The site on this DsrE/DsrF-like family protein from Thermotogae posed a mixed chemical problem. Nonpolar and aromatic side chains lay among charged helical residues and exposed loop backbone, so a binder had to cover greasy surface while replacing the water around polar groups.

Target sequence: MSAEVMILAFEGKKACFLHALLNALDMSEKGIEVAIVMEGESPSLLKEIVNETDALHGLYSEAKRKGLIKAVCYGCSKLMGVLEIVEKEGLPLNGSMKNHVPLAPYVERGAEIITF

Starting minibinder, 94 residues: QEGYDSSITFVIPKKDEKLALKMAEYLKKKYEMKEKAPSGADALVFEIENKKFIAMLFRMKNTFQLNVYGKEPDYEELLEKVLKELIEIIKENQ

Backbone model:
């Protein structure tokens, strides 16, 4: 099923990612098809949120279990030094636009794109 | 289902490198895909594509990750077919 909303998690700040996770989970619970895409600085947050003691761990784990994290930018993850964490977490890498995630497919299908 | 939300992701142990390459070569031959990524320069082993989907093979520290993404709005049926075909290749190698 094609995503109706794409949440672009761009900022590497926990406050921003908190709202990305909250909205993705809320949309999913309400039957809205939603995709979280992590690129820019947000992949760096994996260093912290994969730890069970991190405040965002629960929300992150739930979004991950539901398969809402549809792509993590390869080029950005390499720059942020988190490729090993992405591997350990089994998160899907995408680098089809010169090592980065293309937004055009979402634009072409008319998905709502919301950036955090 | 769509670009990044409809990806098929296979995580393949490093010891099964031949399987990972076989799966990628199957897609390349079956679907007449063109190779685009530079070989051997970094974690992206190769990227192959046609008009309907892209497949990327990443060499990670302990695994390979083969990702397949659709490029067209109606790619869901195609990706489901690709998924079944790749699963059969995995079963044949076990």

All structures and binding effects here were computed, not measured, and may be mistaken. Each variant was compared with the best design so far, called the parent. Mutations always refer to the binder.

## Variant 1: F58L

F58L shrank a strand 4 residue that rested against target Y74 and L93. The predicted effect was negative, and F58 stayed. The variant could not be placed reliably, suggesting that leucine filled this space less well than an aromatic ring.

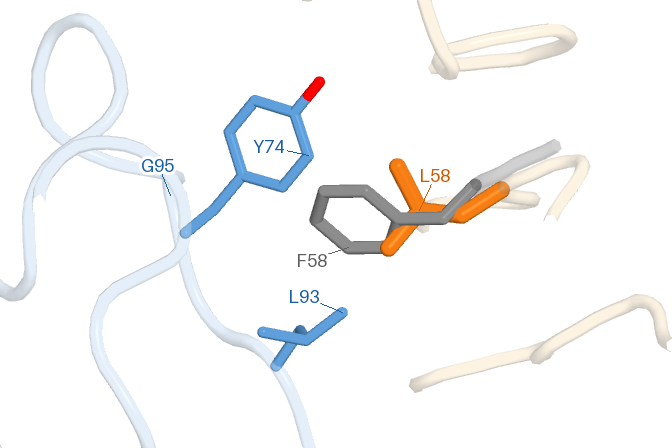
F58L beside target Y74, L93 and G95, with the old side chain gray, the new one orange and target residues blue. In every panel, a dashed line is a polar contact in that particular model; a bond that most other predictions lack is treated as absent in the text.

## Variant 2: Q65Y

On strand 5, Q65Y replaced a glutamine hydrogen-bonded to the backbone of target L91 and L93. The variant was less likely to bind, by the model, and was dropped. Its placement was uncertain; a bulky phenol probably could not reproduce the amide's bonding geometry.

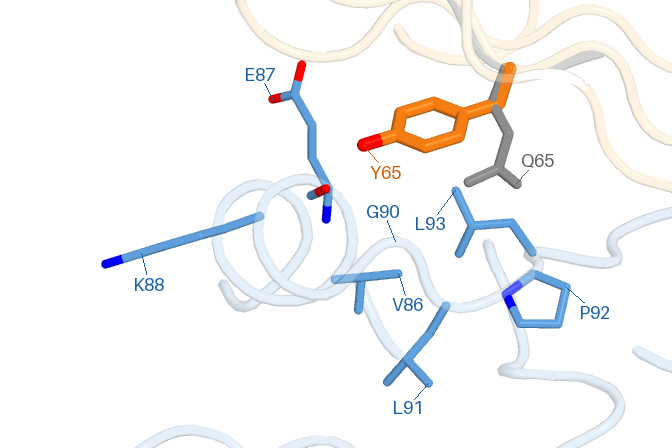
Q65Y overlaid on the parent's pose, near target L91, P92 and L93.

## Variant 3: M60L

M60L altered a loop residue lying against target L83, E87 and L93. The predicted effect was positive, and this became the parent. Leucine retained contact with E87 and L93. No contact was gained, but a less flexible nonpolar side chain may have cost less to hold in place.

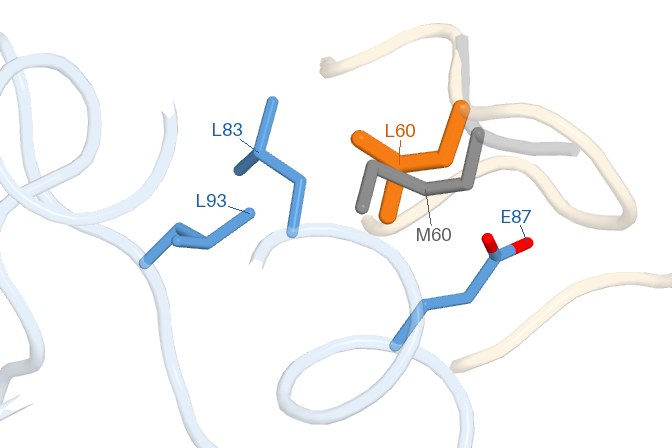
M60L among target L83, E87 and L93.

## Variant 4: D5R/Y69E

D5R/Y69E changed a loop aspartate, salt-bridged to target R109 but close to the like-charged E33, and a strand 5 tyrosine that touched target N94 and hydrogen-bonded to the K70 and L93 backbone. The predicted effect was neutral, so the parent stood. R5 found no stable partner, and E69 only grazed target M1 and Y106. The binder shifted, bringing its N67 against target P92, perhaps in compensation, while its D42 lost a hydrogen bond to target Y74.

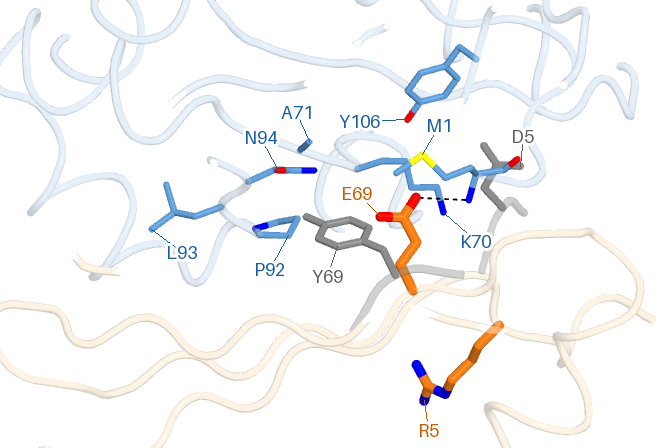
D5R/Y69E with target M1, K70, L93, N94 and Y106.

## Variant 5: D42W

D42W removed a loop carboxylate that hydrogen-bonded to target Y74 and formed a salt bridge with K78. By the model, the variant was far less likely to bind, and D42 was kept. No dependable complex emerged, plausibly because tryptophan both erased the charge pairing and added considerable bulk.

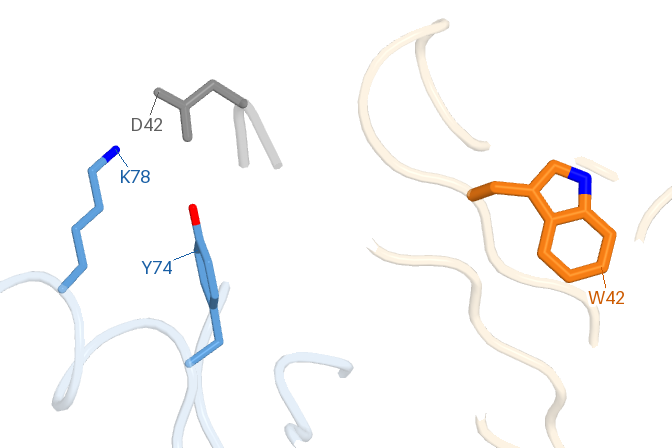
D42W overlaid on the parent's pose, beside target Y74 and K78.

## Variant 6: Y4Q/I54Q

Y4Q/I54Q replaced a loop tyrosine touching target K66 and a strand 4 isoleucine that skimmed target S96. Predicted binding was essentially unchanged, and neither mutation was retained. Q4 brushed target K70 while Q54 settled against S96, so a small loss and gain may have cancelled.

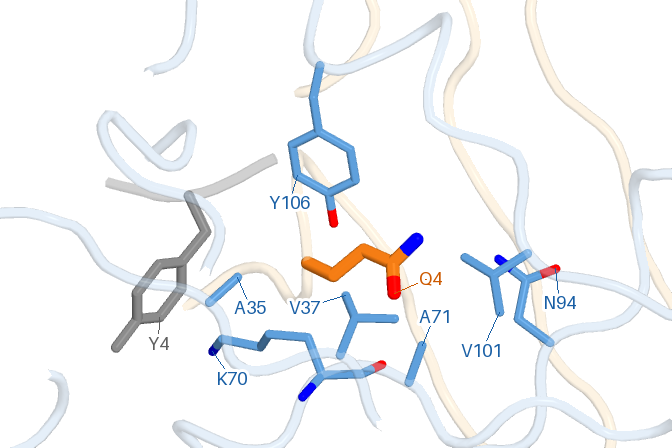
Y4Q near target K70 and Y106, with the parent overlaid on the new pose.

## Variant 7: L60H

L60H put histidine where leucine met target E87 and L93. The predicted effect was strongly negative, and leucine remained. The binder had no convincing placement, and a polar ring seemed a poor match for L93 and the carbon stem of E87.

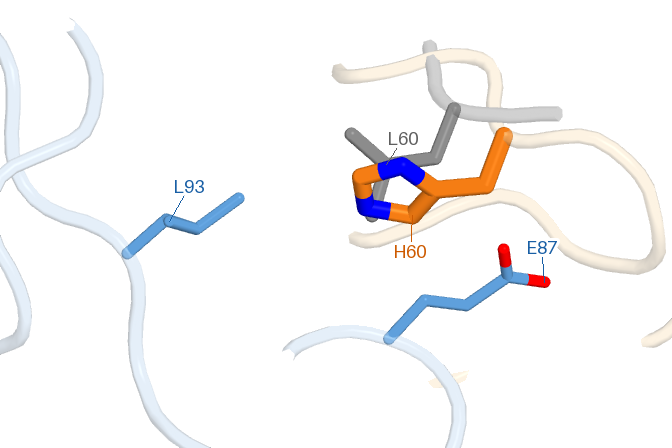
L60H beside target E87 and L93.

## Variant 8: Q1F/S39V

Q1F/S39V changed the first residue, which had no lasting target contact, and a loop serine at the fringe of target K98 and N99. The variant was about as likely to bind, by the model, and was set aside. F1 stayed unengaged. V39 hydrogen-bonded through its backbone to target N99, possibly offset by binder D42 losing its bond to target Y74.

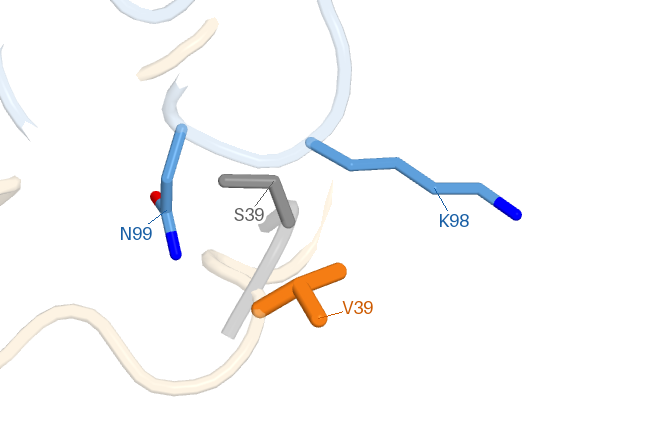
S39V beside target K98 and N99.

## Variant 9: S39E/L60D

S39E/L60D placed acids at the serine near target K98 and N99 and the leucine against target E87 and L93. The predicted effect was strongly negative, and both were discarded. No reliable pose was found. Aspartate beside E87 was a plausible cause, consistent with L60H, though neither mutation was tested alone.

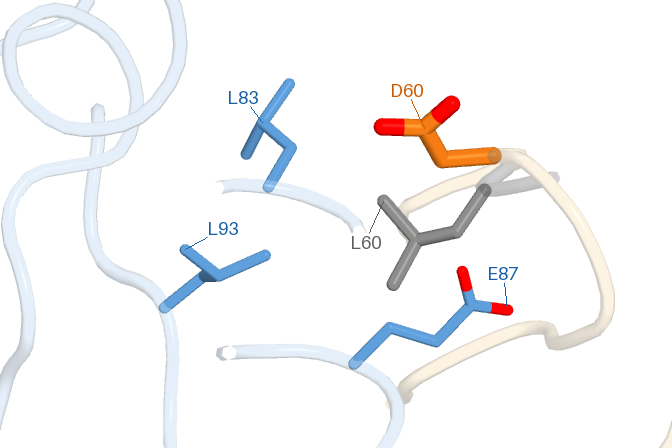
L60D overlaid on the parent's pose, among target L83, E87 and L93.

## Variant 10: T9I

On strand 2, T9I replaced a threonine in marginal contact with target G90 and P92. The predicted effect was neutral, leaving the parent in place. Isoleucine leaned on P92, but binder D42 lost its hydrogen bond to target Y74, perhaps an even trade.

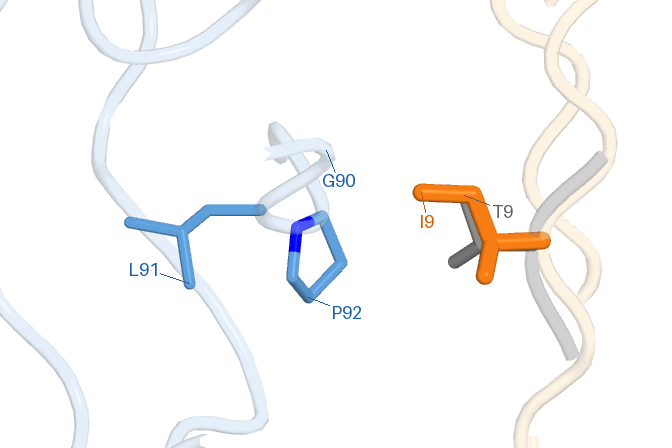
T9I near target G90, L91 and P92.

## Variant 11: N62Y

N62Y enlarged a loop residue whose backbone hydrogen-bonded to target E87. This variant was more likely to bind, by the model, and became the parent. Tyrosine kept that bond, lay against target E84 and E87, and hydrogen-bonded to E84. The added coverage apparently outweighed lost packing of binder A43 on target Y74 and binder K61 on E84.

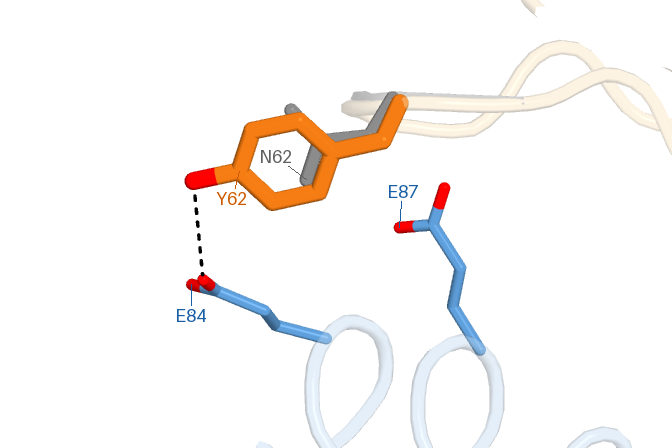
N62Y beside target E84 and E87.

## Variant 12: G70E

G70E added an acid to strand 5, where glycine scarcely reached target R109. The predicted effect was neutral, and glycine stayed. E70 formed a salt bridge with R109, but binder V45 and M56 lost contact with target S96 and N94, respectively, which may have cancelled any benefit.

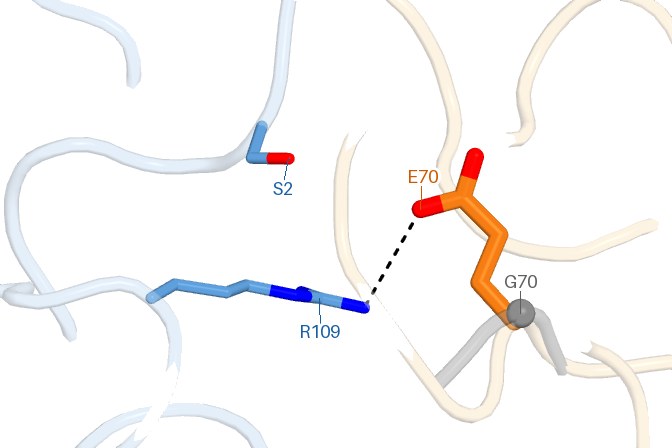
G70E with target S2 and R109.

## Variant 13: L44D

L44D replaced a loop leucine with no persistent target contact. The predicted effect was positive, and the mutation was carried forward. D44 only grazed target Y74, yet binder D42 and V45 now rested against that ring, and binder S39 against target K98. Binder V45 and M56 gave up target S96 and N94. The benefit was probably indirect, through a resettled loop.

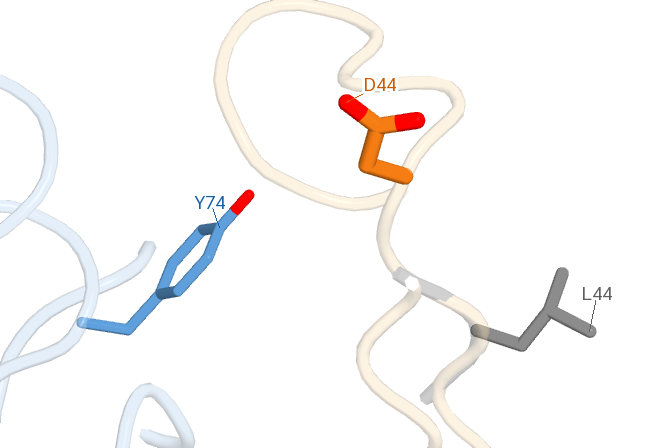
L44D near target Y74, with the parent overlaid on the new pose.

## Variant 14: Q65D

Q65D shortened the residue that touched target L93 and hydrogen-bonded to the L91 and L93 backbone. The variant was far less likely to bind, by the model, and was rejected. D65 hardly reached L93, although binder D5 gained contact with target K70. Aspartate cannot donate hydrogen bonds to backbone carbonyls as glutamine can, which likely explained the loss.

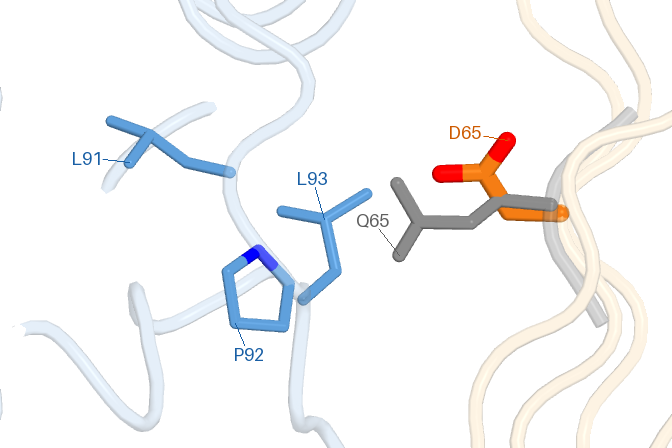
Q65D beside target L91, P92 and L93.

## Variant 15: Y4H/Q65D

Y4H/Q65D again replaced the glutamine bonded to target L91 and L93, along with a tyrosine lightly touching target P105 and R109. The predicted effect was strongly negative, and the parent stood. No trustworthy pose resulted. Q65D alone had sufficed for a large drop, so the role of Y4H remained unclear.

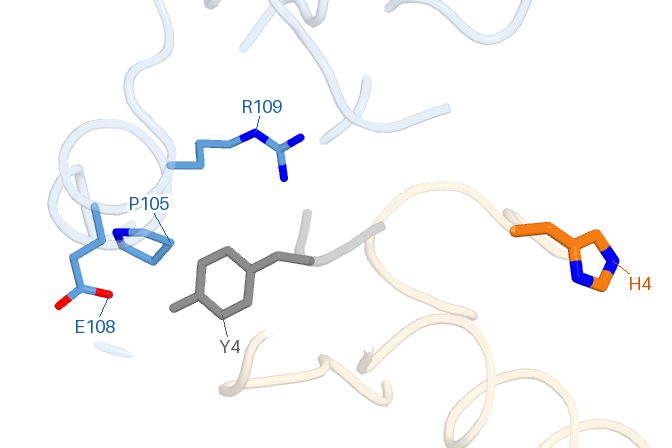
Y4H overlaid on the parent's pose, near target P105, E108 and R109.

## Variant 16: D5P/F58Y

D5P/F58Y changed separate patches. D5 had touched target S2, A3 and Y106, bonded to the A3 backbone and paired with R109; F58 lay against target Y74 and L93. The variant was more likely to bind, by the model, and became the parent. P5 nestled against target P105, Y106 and R109. Y58 preserved the ring contacts and added a hydrogen bond to the target G95 backbone, while binder Y69 gained target S96. Proline's rigidity, the new hydroxyl or both could have helped.

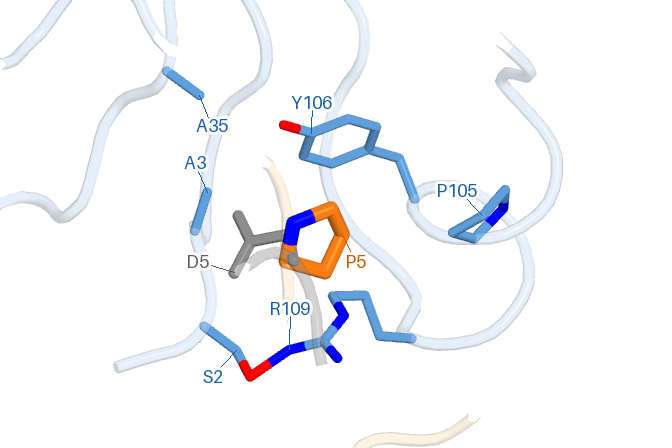
D5P with target S2, A3, P105, Y106 and R109.

## Variant 17: S6D

On strand 2, S6D replaced a serine just within reach of target R109. The predicted effect was neutral, and serine was kept. D6 touched and hydrogen-bonded to target Y106 and salt-bridged to R109, which also bonded to binder Y75. These added contacts did not explain the flat result.

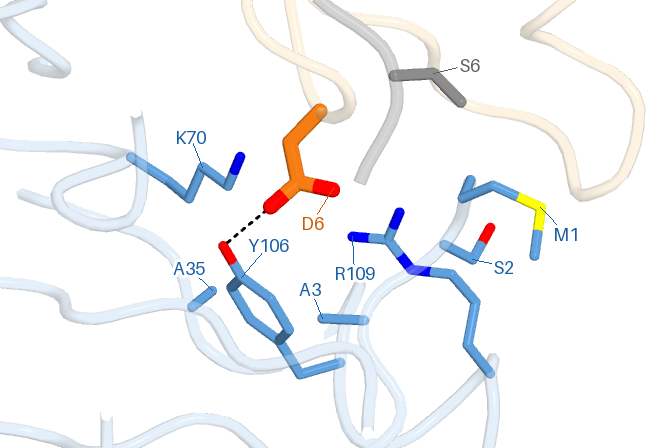
S6D near target Y106 and R109.

## Variant 18: E2N

E2N removed a strand 1 charge that had no steady target partner in the parent. The variant was about as likely to bind, by the model, and was not adopted. Asparagine was equally unengaged, suggesting a position outside the working interface.

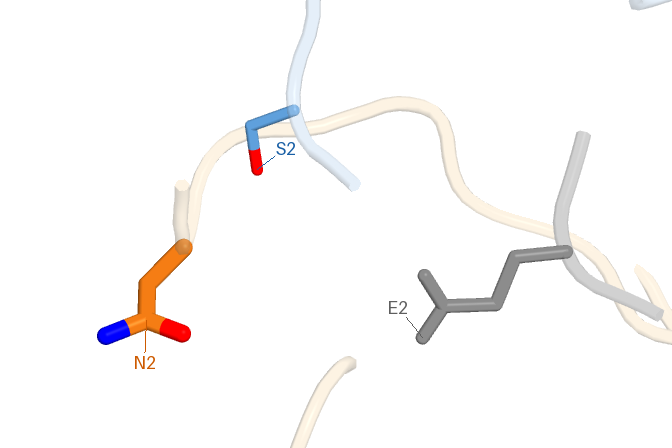
E2N near target S2, with the parent overlaid on the new pose.

## Variant 19: Q1F

Q1F, this time alone, replaced the terminal glutamine, which still lacked stable target contact. The predicted effect was neutral, and the parent remained. Phenylalanine found no partner either, and a hydrogen bond gained between binder E76 and the target M1 backbone apparently mattered little.

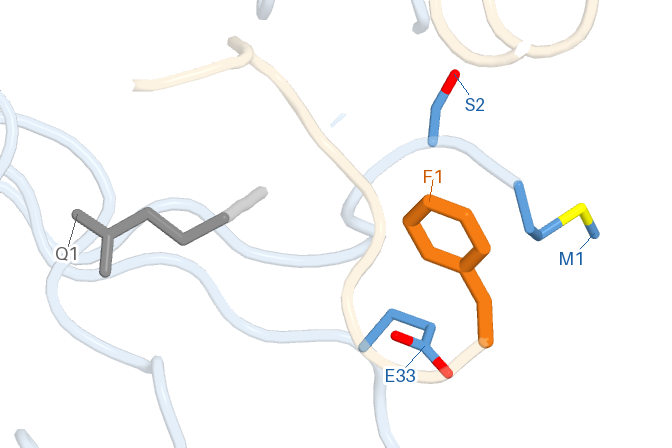
Q1F near target M1, S2 and E33, with the parent overlaid on the new pose.

## What the predictions favored

The best design was variant 16, carrying D5P/L44D/F58Y/M60L/N62Y. By the model, it was far more likely to bind than the starting design, and its interface was predicted with confidence.

Final sequence: QEGYPSSITFVIPKKDEKLALKMAEYLKKKYEMKEKAPSGADADVFEIENKKFIAMLYRLKYTFQLNVYGKEPDYEELLEKVLKELIEIIKENQ

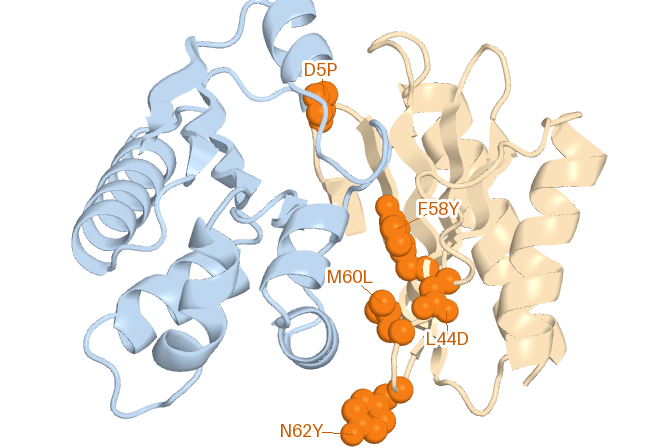
The final complex, with the target pale blue, the binder pale orange and side chains changed from the start as orange spheres.

The predictions favored an interface centered on binder strands 4 and 5 and their connecting loop. Position 58 suited an aromatic ring against target Y74 and L93, position 60 a nonpolar leucine, and position 62 a tyrosine across target E84 and E87. Binder Q65 supplied an amide for the target backbone at L91 and L93, supported by binder N67 and Y69, while binder K61 and T63 engaged target E87.

In the neighboring binder loop, the predictions favored aspartate at 42, facing target Y74 and K78, and at 44, probably indirectly. Binder P5 fitted against target P105, Y106 and R109, though its predicted gain was seen only together with F58Y. Extra peripheral salt bridges to R109 brought no computed benefit. The changes to avoid, by the model, were leucine at 58, polar or charged residues at 60, tryptophan at 42, and an acid or bulky ring in place of Q65.